Mutating an antibody Fv against an LXG domain-containing protein

The target is an LXG domain-containing protein from Bacillaceae, possibly a single domain of it. The site is almost entirely helical and mixes acidic, polar and hydrophobic side chains.

Target sequence: MAQRLEQAEQQFLDNYKEFLQTIEEGIGSVAFFYREGFEENGDRLFTQMMEGFDSISTDSMTMLYVFSQKKELDAEMKAFYEKVEEAKRVQELPSIEEKMQRLTSEFMPAFQRWKILVDNVTD

Starting Fv: VH: QVQLVQSGAEVKKPGASVKVSCKAFGYTFTKTYMHWVRQAPGQGLEWVGWINPNSGDTRYAQKFQGRVTMTRDTSISTAYMELSRLRSDDTAVYYCARNNDGHRHMIGSWGQGTMVTVSS VL: DIQMTQSPSSVSASVGDRVTIACQASQYIMIFVNWYQQRPGKAPQLLIYAAWRLASGVPSRFSGSGSGTDFTLTINSLQPEDFATYYCQQLLNDPATFGGGTKLEIK

The two are predicted to dock like this:
Amino acid sequence: MAQRLEQAEQQFLDNYKEFLQTIEEGIGSVAFFYREGFEENGDRLFTQMMEGFDSISTDSMTMLYVFSQKKELDAEMKAFYEKVEEAKRVQELPSIEEKMQRLTSEFMPAFQRWKILVDNVTD
Amino acid sequence: QVQLVQSGAEVKKPGASVKVSCKAFGYTFTKTYMHWVRQAPGQGLEWVGWINPNSGDTRYAQKFQGRVTMTRDTSISTAYMELSRLRSDDTAVYYCARNNDGHRHMIGSWGQGTMVTVSS
Amino acid sequence: DIQMTQSPSSVSASVGDRVTIACQASQYIMIFVNWYQQRPGKAPQLLIYAAWRLASGVPSRFSGSGSGTDFTLTINSLQPEDFATYYCQQLLNDPATFGGGTKLEIK
Repeated sequence: MAQRLEQAEQQFLDNYKEFLQTIEEGIGSVAFFYREGFEENGDRLFTQMMEGFDSISTDSMTMLYVFSQKKELDAEMKAFYEKVEEAKRVQELPSIEEKMQRLTSEFMPAFQRWKILVDNVTD
Repeated sequence: QVQLVQSGAEVKKPGASVKVSCKAFGYTFTKTYMHWVRQAPGQGLEWVGWINPNSGDTRYAQKFQGRVTMTRDTSISTAYMELSRLRSDDTAVYYCARNNDGHRHMIGSWGQGTMVTVSS
Repeated sequence: DIQMTQSPSSVSASVGDRVTIACQASQYIMIFVNWYQQRPGKAPQLLIYAAWRLASGVPSRFSGSGSGTDFTLTINSLQPEDFATYYCQQLLNDPATFGGGTKLEIK
């Protein structure tokens, strides 16, 4: 049975879902930049997207309440945020091909899994 | 192809009311919120409020509470903003502006603006 | 209410220059800042949403960055048509609030 969220927590969850939708759109733009050889543009956008996760304050009581009430969801959140930290270091990779692999083979699958879990958090 | 077309300029005396209209084209009117934003001559942008055209629910900035009423007519895809007990510092261009579909945090389309002049 | 403090209030620059405009929110707003360009006598036009996403049709010389409370708009090769006033805006919480504006003047 789904836990009912208070209004503030529901508003946070709705905002977080839109943030993830924005990240999903950004992934397509990063992939385009790397495919077209615009390495600096891809790196800049990918880094900015990952820094966006810092602005959500992972230690906030609201985020902890929404996502850490279930052990499974908490563990999935932490695993995903490790991938975010790895992606912040994309500029350290030696080639655009390796950066594209990081995006498509590592970050995208982790992000898609996390987004599905978040989208299934009920009101 | 989204377009918001506003009613024409108004000249009013202090104490009067004004009602500005905003007709929507090129999208499903009831699926996105309509915001109203004003700009006094030479000044910045000031949010007045929003209406949800589907439900009719509204939210107003505190300084306009009690003087502004936002309504809509879904049969003609038109939003309205009425401001009562006008005073000279209500002289401004009033814009309607809508959220983009699927983006609650993005206002992507603006009307051309309606000049409301309040003078004695 | 969330205050948006925009700086500078005006800037004078030459064609080809790089211009950066700053905006600071009084509270965390995640990435939910929009940037608008307003030419004299015209309605505002969306340039950037979600801090760094270009709106459709906006030239790539415009970029946005930041998250949390500190945001910037950058124009990387100023063109004559960029002479306008620029506004940041938060839309995480009601009331939506705008920065005070930055008037960009071409030398």

Nothing here is measured in a lab: the structures are predictions, and each outcome is called from the computed interface. Numbering is sequential along each chain, and binder residues are marked heavy or light.

At the start, heavy R104 and H105 in CDR-H3 hydrogen-bond to target E18. Light M30, I31 and F32 in CDR-L1 gather around target F19, while light W52 in CDR-L2 lies against a patch that includes target L45 and M49. Each variant is made from the best design so far, the incumbent, and compared with it.

1. Q: What does heavy H103R/H105S do in CDR-H3? Heavy H103 grazes target E18 and E25, while heavy H105 hydrogen-bonds to target N15 and E18. A: The pair is predicted to destabilize the complex and is dropped. No reliable pose emerges, but serine may be too short to replace the histidine's bonds and packing.

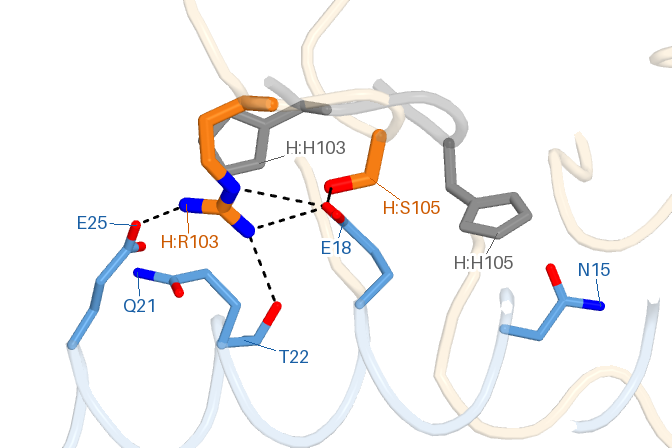
Heavy H103R/H105S near target N15, E18 and E25, with old side chains gray, new ones orange and target residues blue. The close-ups each come from a single predicted structure, whose polar contacts are dashed; the text counts only contacts that most of the models share.

2. Q: How does heavy H103V with light R53V fare? The histidine sits loosely by target E18 and E25, and the CDR-L2 arginine hydrogen-bonds to target S29. A: A large predicted loss leaves the starting design in place. The variant cannot be placed with confidence, though valine's side chain could offer neither charge nor hydrogen bonds to these polar neighbors.

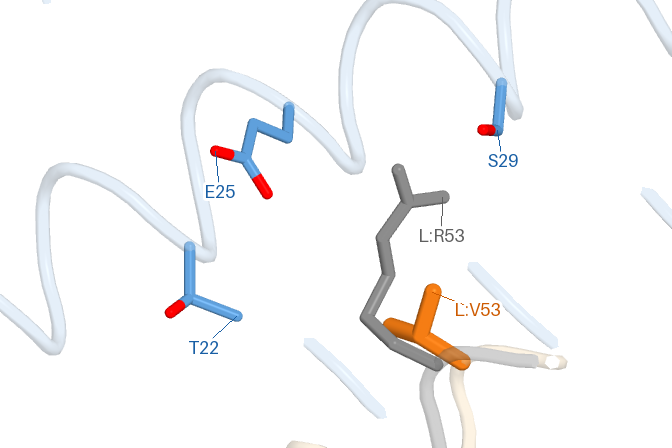
Light R53V overlaid on the earlier design's pose, beside target T22, E25 and S29.

3. Q: What about light F32L/R53F? Light F32 rests against target N15, E18 and F19, and light R53 bonds to target S29. A: This variant is predicted to bind worse and is set aside. Its geometry is uncertain, so the cost could lie in reduced packing at light 32, a rigid ring at light 53, or both.

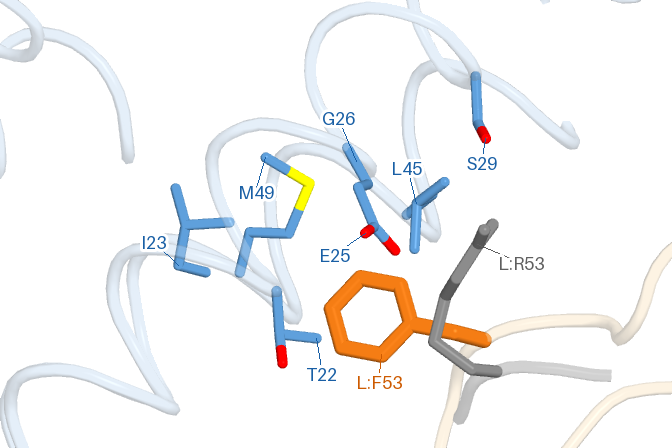
Light R53F among target T22, E25, G26, S29 and L45.

4. Q: What happens when heavy H103R joins light A96P? The histidine only brushes target E18 and E25, and the CDR-L3 alanine has no lasting target contact. A: The pair is predicted to stabilize the complex, and both mutations enter the incumbent. Heavy R103 forms salt bridges with target E18 and E25 and hydrogen-bonds to target T22, while light P96 stays off the target. Arginine's reach and charge plausibly suit these glutamates. That casts suspicion on heavy H105S in variant 1, although the proline may also contribute here.

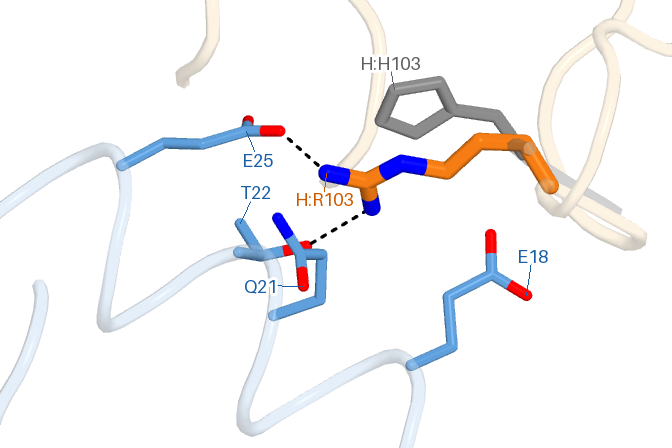
Heavy H103R with target E18, Q21, T22 and E25.

5. Q: What follows from light Y49R/W52F? Light Y49, in the framework, hydrogen-bonds to target E25, and light W52 covers target T22, L45, Q48 and M49. A: The result is a predicted loss, and the incumbent stays. There is no dependable pose. Phenylalanine may cover too little of the patch, and arginine need not fit where tyrosine does, even beside a glutamate.

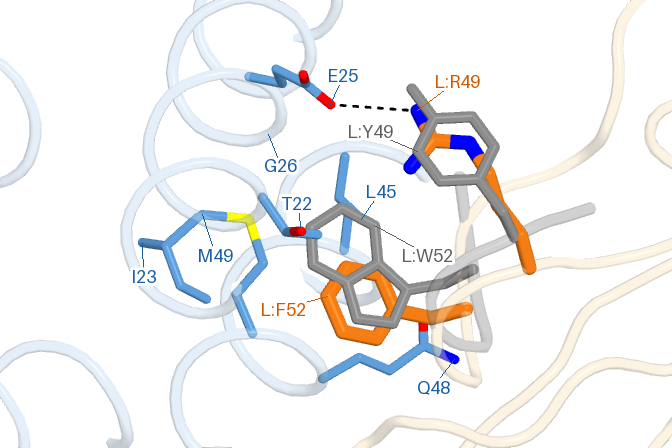
Light Y49R/W52F with target T22, E25, L45, Q48 and M49.

6. Q: How does CDR-H3 respond to heavy G102Y/R103S? The glycine makes no consistent contact, while the arginine pairs with target E18 and E25 and bonds to target T22. A: The variant is predicted to bind far worse and is discarded. Its placement is unresolved, but serine cannot form salt bridges, and tyrosine may crowd the loop.

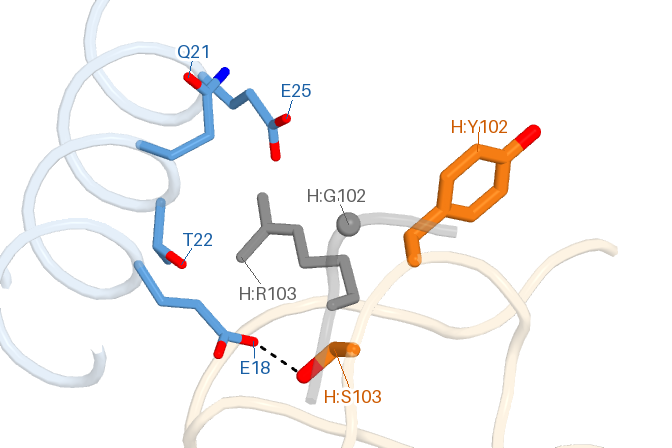
Heavy G102Y/R103S near target E18, Q21, T22 and E25.

7. Q: What is the effect of heavy R103L with light Y49L? Both original residues engage target E25, and the arginine also reaches target E18 and T22. A: The leucines are predicted to destabilize the complex greatly, so neither is kept. No trustworthy pose is available. A likely cost is leaving the target's carboxylates facing nonpolar side chains.

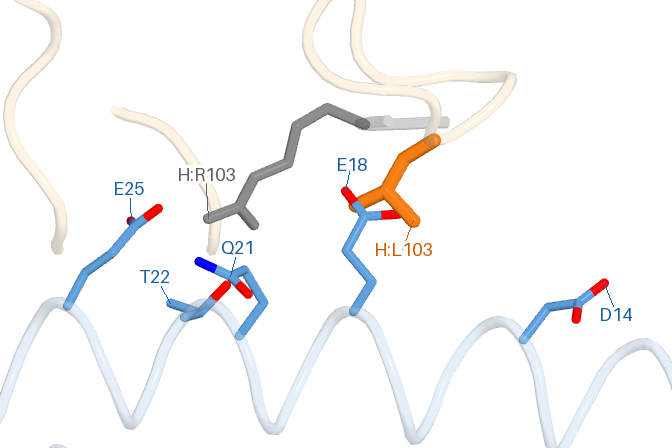
Heavy R103L superimposed on the earlier design's pose, with target E18, T22 and E25.

8. Q: What comes of heavy H105S/G108D? Heavy H105 bonds to target N15 and E18 and leans on the latter, while heavy G108 has no steady contact. A: Binding is predicted to be worse, and the incumbent stands. The structure is uncertain. Both variants carrying heavy H105S lose, which suggests that the histidine matters, though neither isolates it.

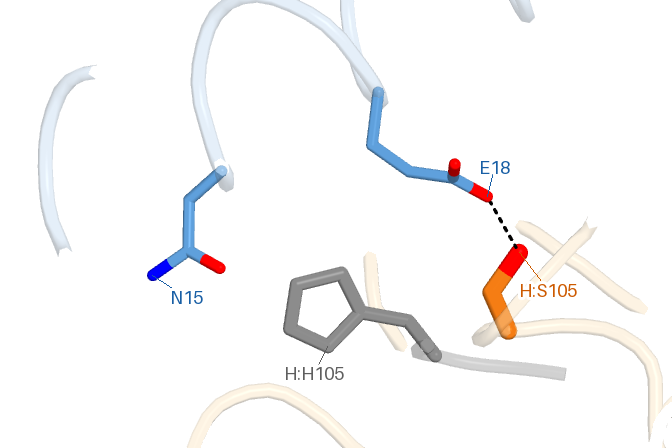
Heavy H105S beside target N15 and E18.

9. Q: How does heavy G102H with light F32R compare? The glycine has no regular target partner, and the phenylalanine lies against target N15, E18 and F19. A: The predicted loss is large, and both mutations are dropped. With no clear pose, one can only infer that arginine replaces the ring's packing poorly, or that CDR-H3 needs glycine's flexibility.

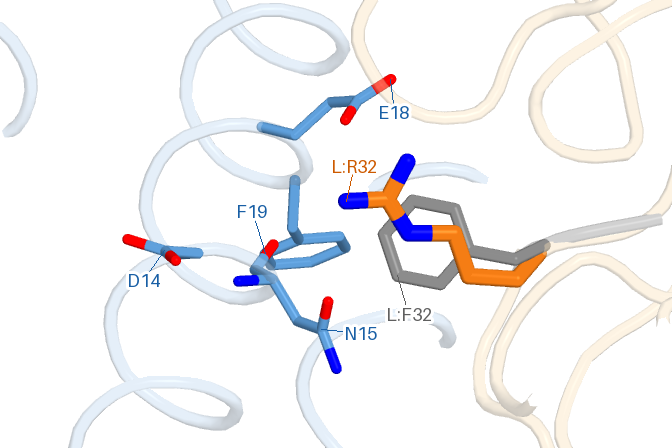
Light F32R laid over the earlier design's pose, near target D14, N15, E18 and F19.

10. Q: What does light W52H/L92E do? Light W52 spans target T22, L45, Q48 and M49, and light L92 in CDR-L3 touches target N15. A: This variant is predicted to bind much worse and goes no further. Its arrangement cannot be trusted, but histidine offers less hydrophobic surface than tryptophan, and glutamate may be repelled by an already acidic helix.

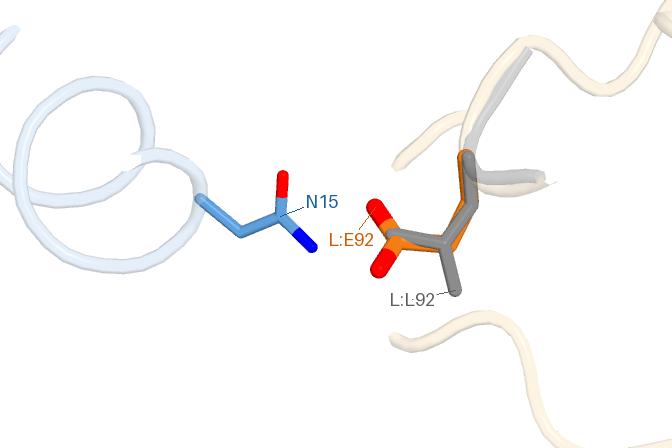
Light L92E placed on the earlier design's pose, beside target N15.

11. Q: What about light L92F/N93S? The leucine rests on target N15, and the asparagine makes no persistent contact. A: A predicted gain makes this the incumbent. Light F92 still packs against target N15 and adds backbone hydrogen bonds to target Q11 and N15, while light S93 skims target Q11. Heavy H105 also gains packing against target N15. Since the new bonds involve backbone, the pair may work by seating the loop differently.

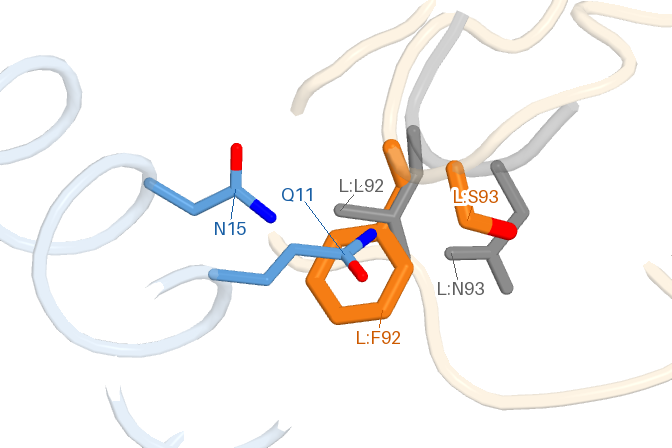
Light L92F/N93S with target Q11 and N15.

12. Q: What happens with heavy R104S and light Y28L? The arginine has a backbone hydrogen bond to target E18, and the CDR-L1 tyrosine lies on target S55. A: The pair is predicted to destabilize the complex and is not retained. Each replacement only grazes the former partner. Heavy H105 also loses its hydrogen bonds to target E18, and light M30 leaves target F12, suggesting that the disturbance spreads along the loops.

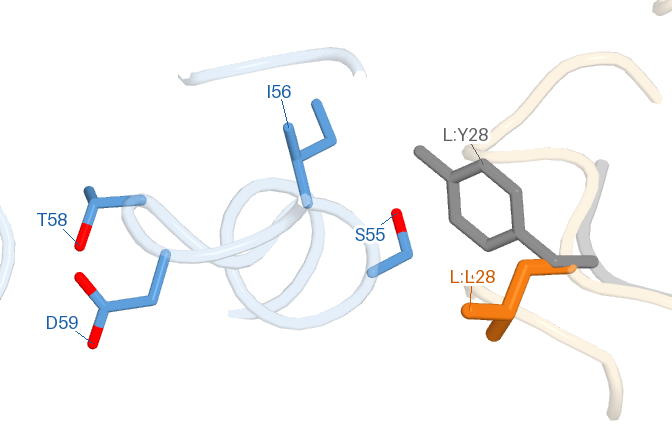
Light Y28L near target S55, I56, T58 and D59.

13. Q: How does light M30S/W52Y fare? Light M30 contacts target F12, N15, Y16 and I56, while light W52 meets target T22, G26, L45, Q48 and M49. A: It brings a large predicted loss, leaving the incumbent unchanged. No convincing pose is found. Both mutations remove hydrophobic surface, so either could be responsible.

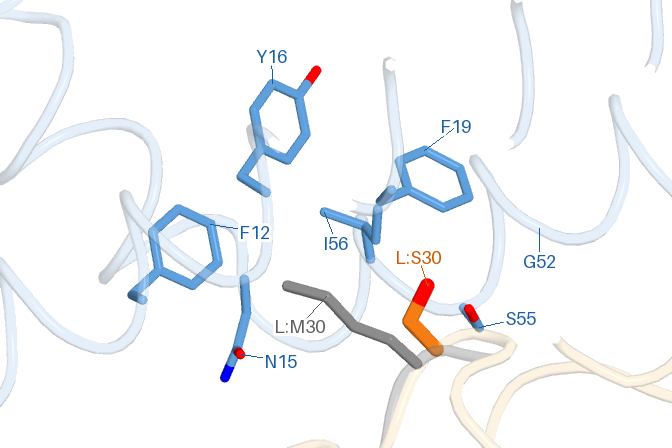
Light M30S overlaid on the earlier design's pose, among target F12, N15, Y16 and I56.

14. Q: And light M30S/R53M? Light M30 again starts against target F12, N15, Y16 and I56. Light R53 touches target T22, forms a salt bridge with target E25 and bonds to target S29. A: This variant is predicted to bind better and becomes the incumbent. Light M53 lies along target T22, E25 and G26. Light S30 merely brushes target S55 and I56, but light Y28 gains a hydrogen bond to the backbone of target S55 and packing against target T58, and light F32 reaches target I56. Heavy H105 and light I31 give up some contact. Methionine may fit the helix surface while serine lets CDR-L1 resettle, which makes light W52Y the likelier problem in variant 13.

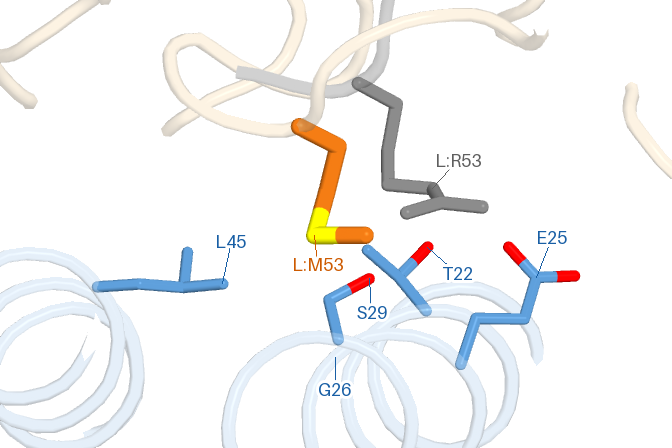
Light R53M with target T22, E25, G26, S29 and L45.

15. Q: What follows from light Y28N/W52E? The tyrosine engages target S55 and T58, and the tryptophan covers target F19, T22, L45, Q48 and M49. A: The mutations are predicted to destabilize the complex severely and are discarded. Light N28 keeps only faint contact, and light E52 retains just target L45 and Q48. Putting a charge against a largely hydrophobic patch is probably costly, as may be the loss of both rings.

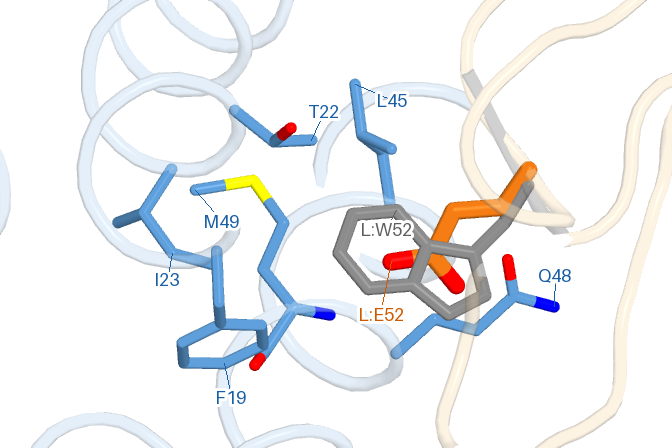
Light W52E among target F19, T22, L45, Q48 and M49.

16. Q: What is the effect of heavy R104S with light Y49P? The arginine makes a backbone hydrogen bond to target E18, and the tyrosine bonds to target E25. A: Predicted binding is far worse, so the incumbent holds. Heavy S104 scarcely reaches target E18, and light P49 has no stable contact. Proline lacks the tyrosine's hydroxyl and may also distort the framework leading into CDR-L2.

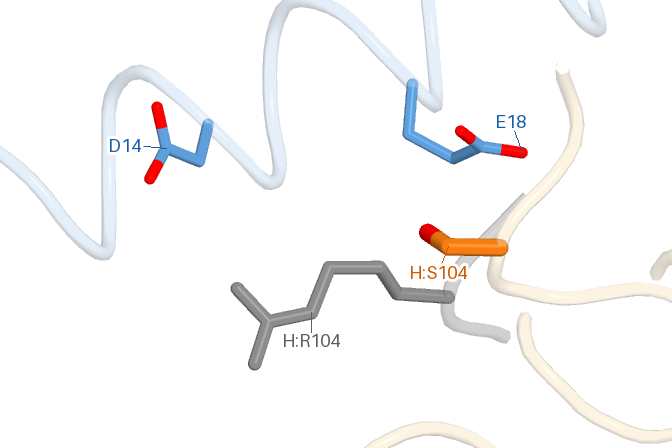
Heavy R104S beside target D14 and E18.

17. Q: What does light M53R/P95T do? The methionine lies along target T22, E25 and G26, and the CDR-L3 proline has no lasting contact. A: The outcome is a predicted loss, and neither mutation is kept. Light R53 touches target T22 and regains its bond to target S29, but lacks the packing against target E25 and G26. Light W52 also loses target F19. This supports methionine at light 53, although removing the proline could loosen CDR-L3.

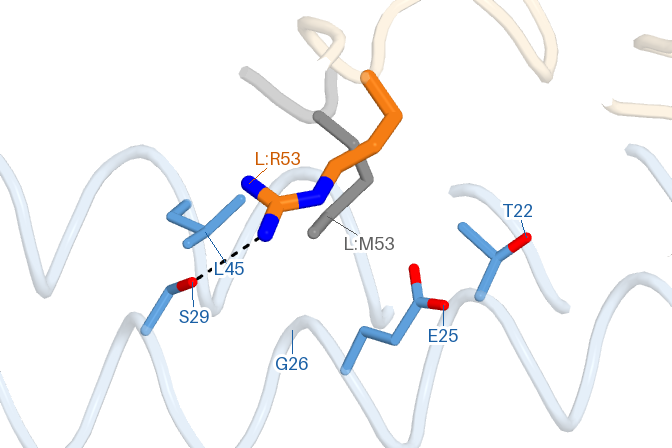
Light M53R with target T22, E25, G26, S29 and L45.

The best design overall is variant 14, which carries heavy H103R and light M30S/R53M/L92F/N93S/A96P. It is predicted to bind far better than the start, with moderate confidence in the modelled interface.

Final Fv: VH: QVQLVQSGAEVKKPGASVKVSCKAFGYTFTKTYMHWVRQAPGQGLEWVGWINPNSGDTRYAQKFQGRVTMTRDTSISTAYMELSRLRSDDTAVYYCARNNDGRRHMIGSWGQGTMVTVSS VL: DIQMTQSPSSVSASVGDRVTIACQASQYISIFVNWYQQRPGKAPQLLIYAAWMLASGVPSRFSGSGSGTDFTLTINSLQPEDFATYYCQQLFSDPPTFGGGTKLEIK

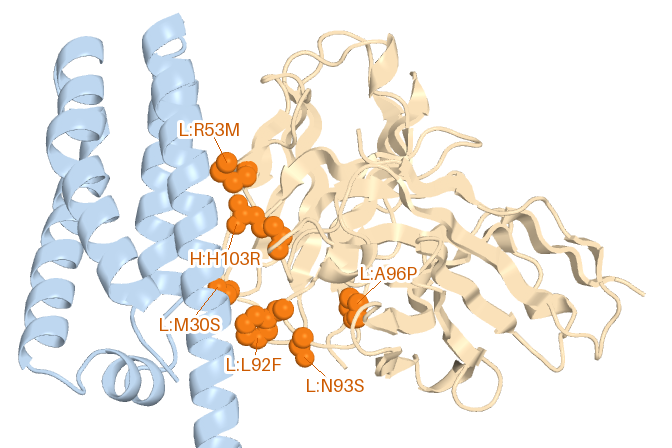
The whole final complex, with the target pale blue, the binder pale orange and side chains that differ from the start as orange spheres.

What does this target want from a binder? Because every variant pairs mutations, preferences at single positions are inferences. Along the acidic helix, the predictions favor a long, positive side chain and hydrogen-bonding partners. In the final model, heavy R103 forms a salt bridge with target E25 and packs against target E18 and Q21. Light Y49 bonds to target E25, heavy R104 and H105 hold target E18 through backbone hydrogen bonds, and heavy H105 also bonds to target N15.

On the hydrophobic surface, the predictions favor broad rings: light W52 over target F19, L45 and M49, light F32 against target N15 and I56, and light Y28 at the polar edge by target S55 and T58. They also favor flexible methionine at light 53 together with small serine at light 30. Light F92, S93 and P96 arrive with predicted gains, though the final contacts do not explain their value.

The changes to avoid, by these predictions, are smaller or charged replacements for light W52, short or nonpolar residues at heavy 103, serine at heavy 104 or 105, bulk at heavy 102, and loss of the rings at light 28, 32 and 49.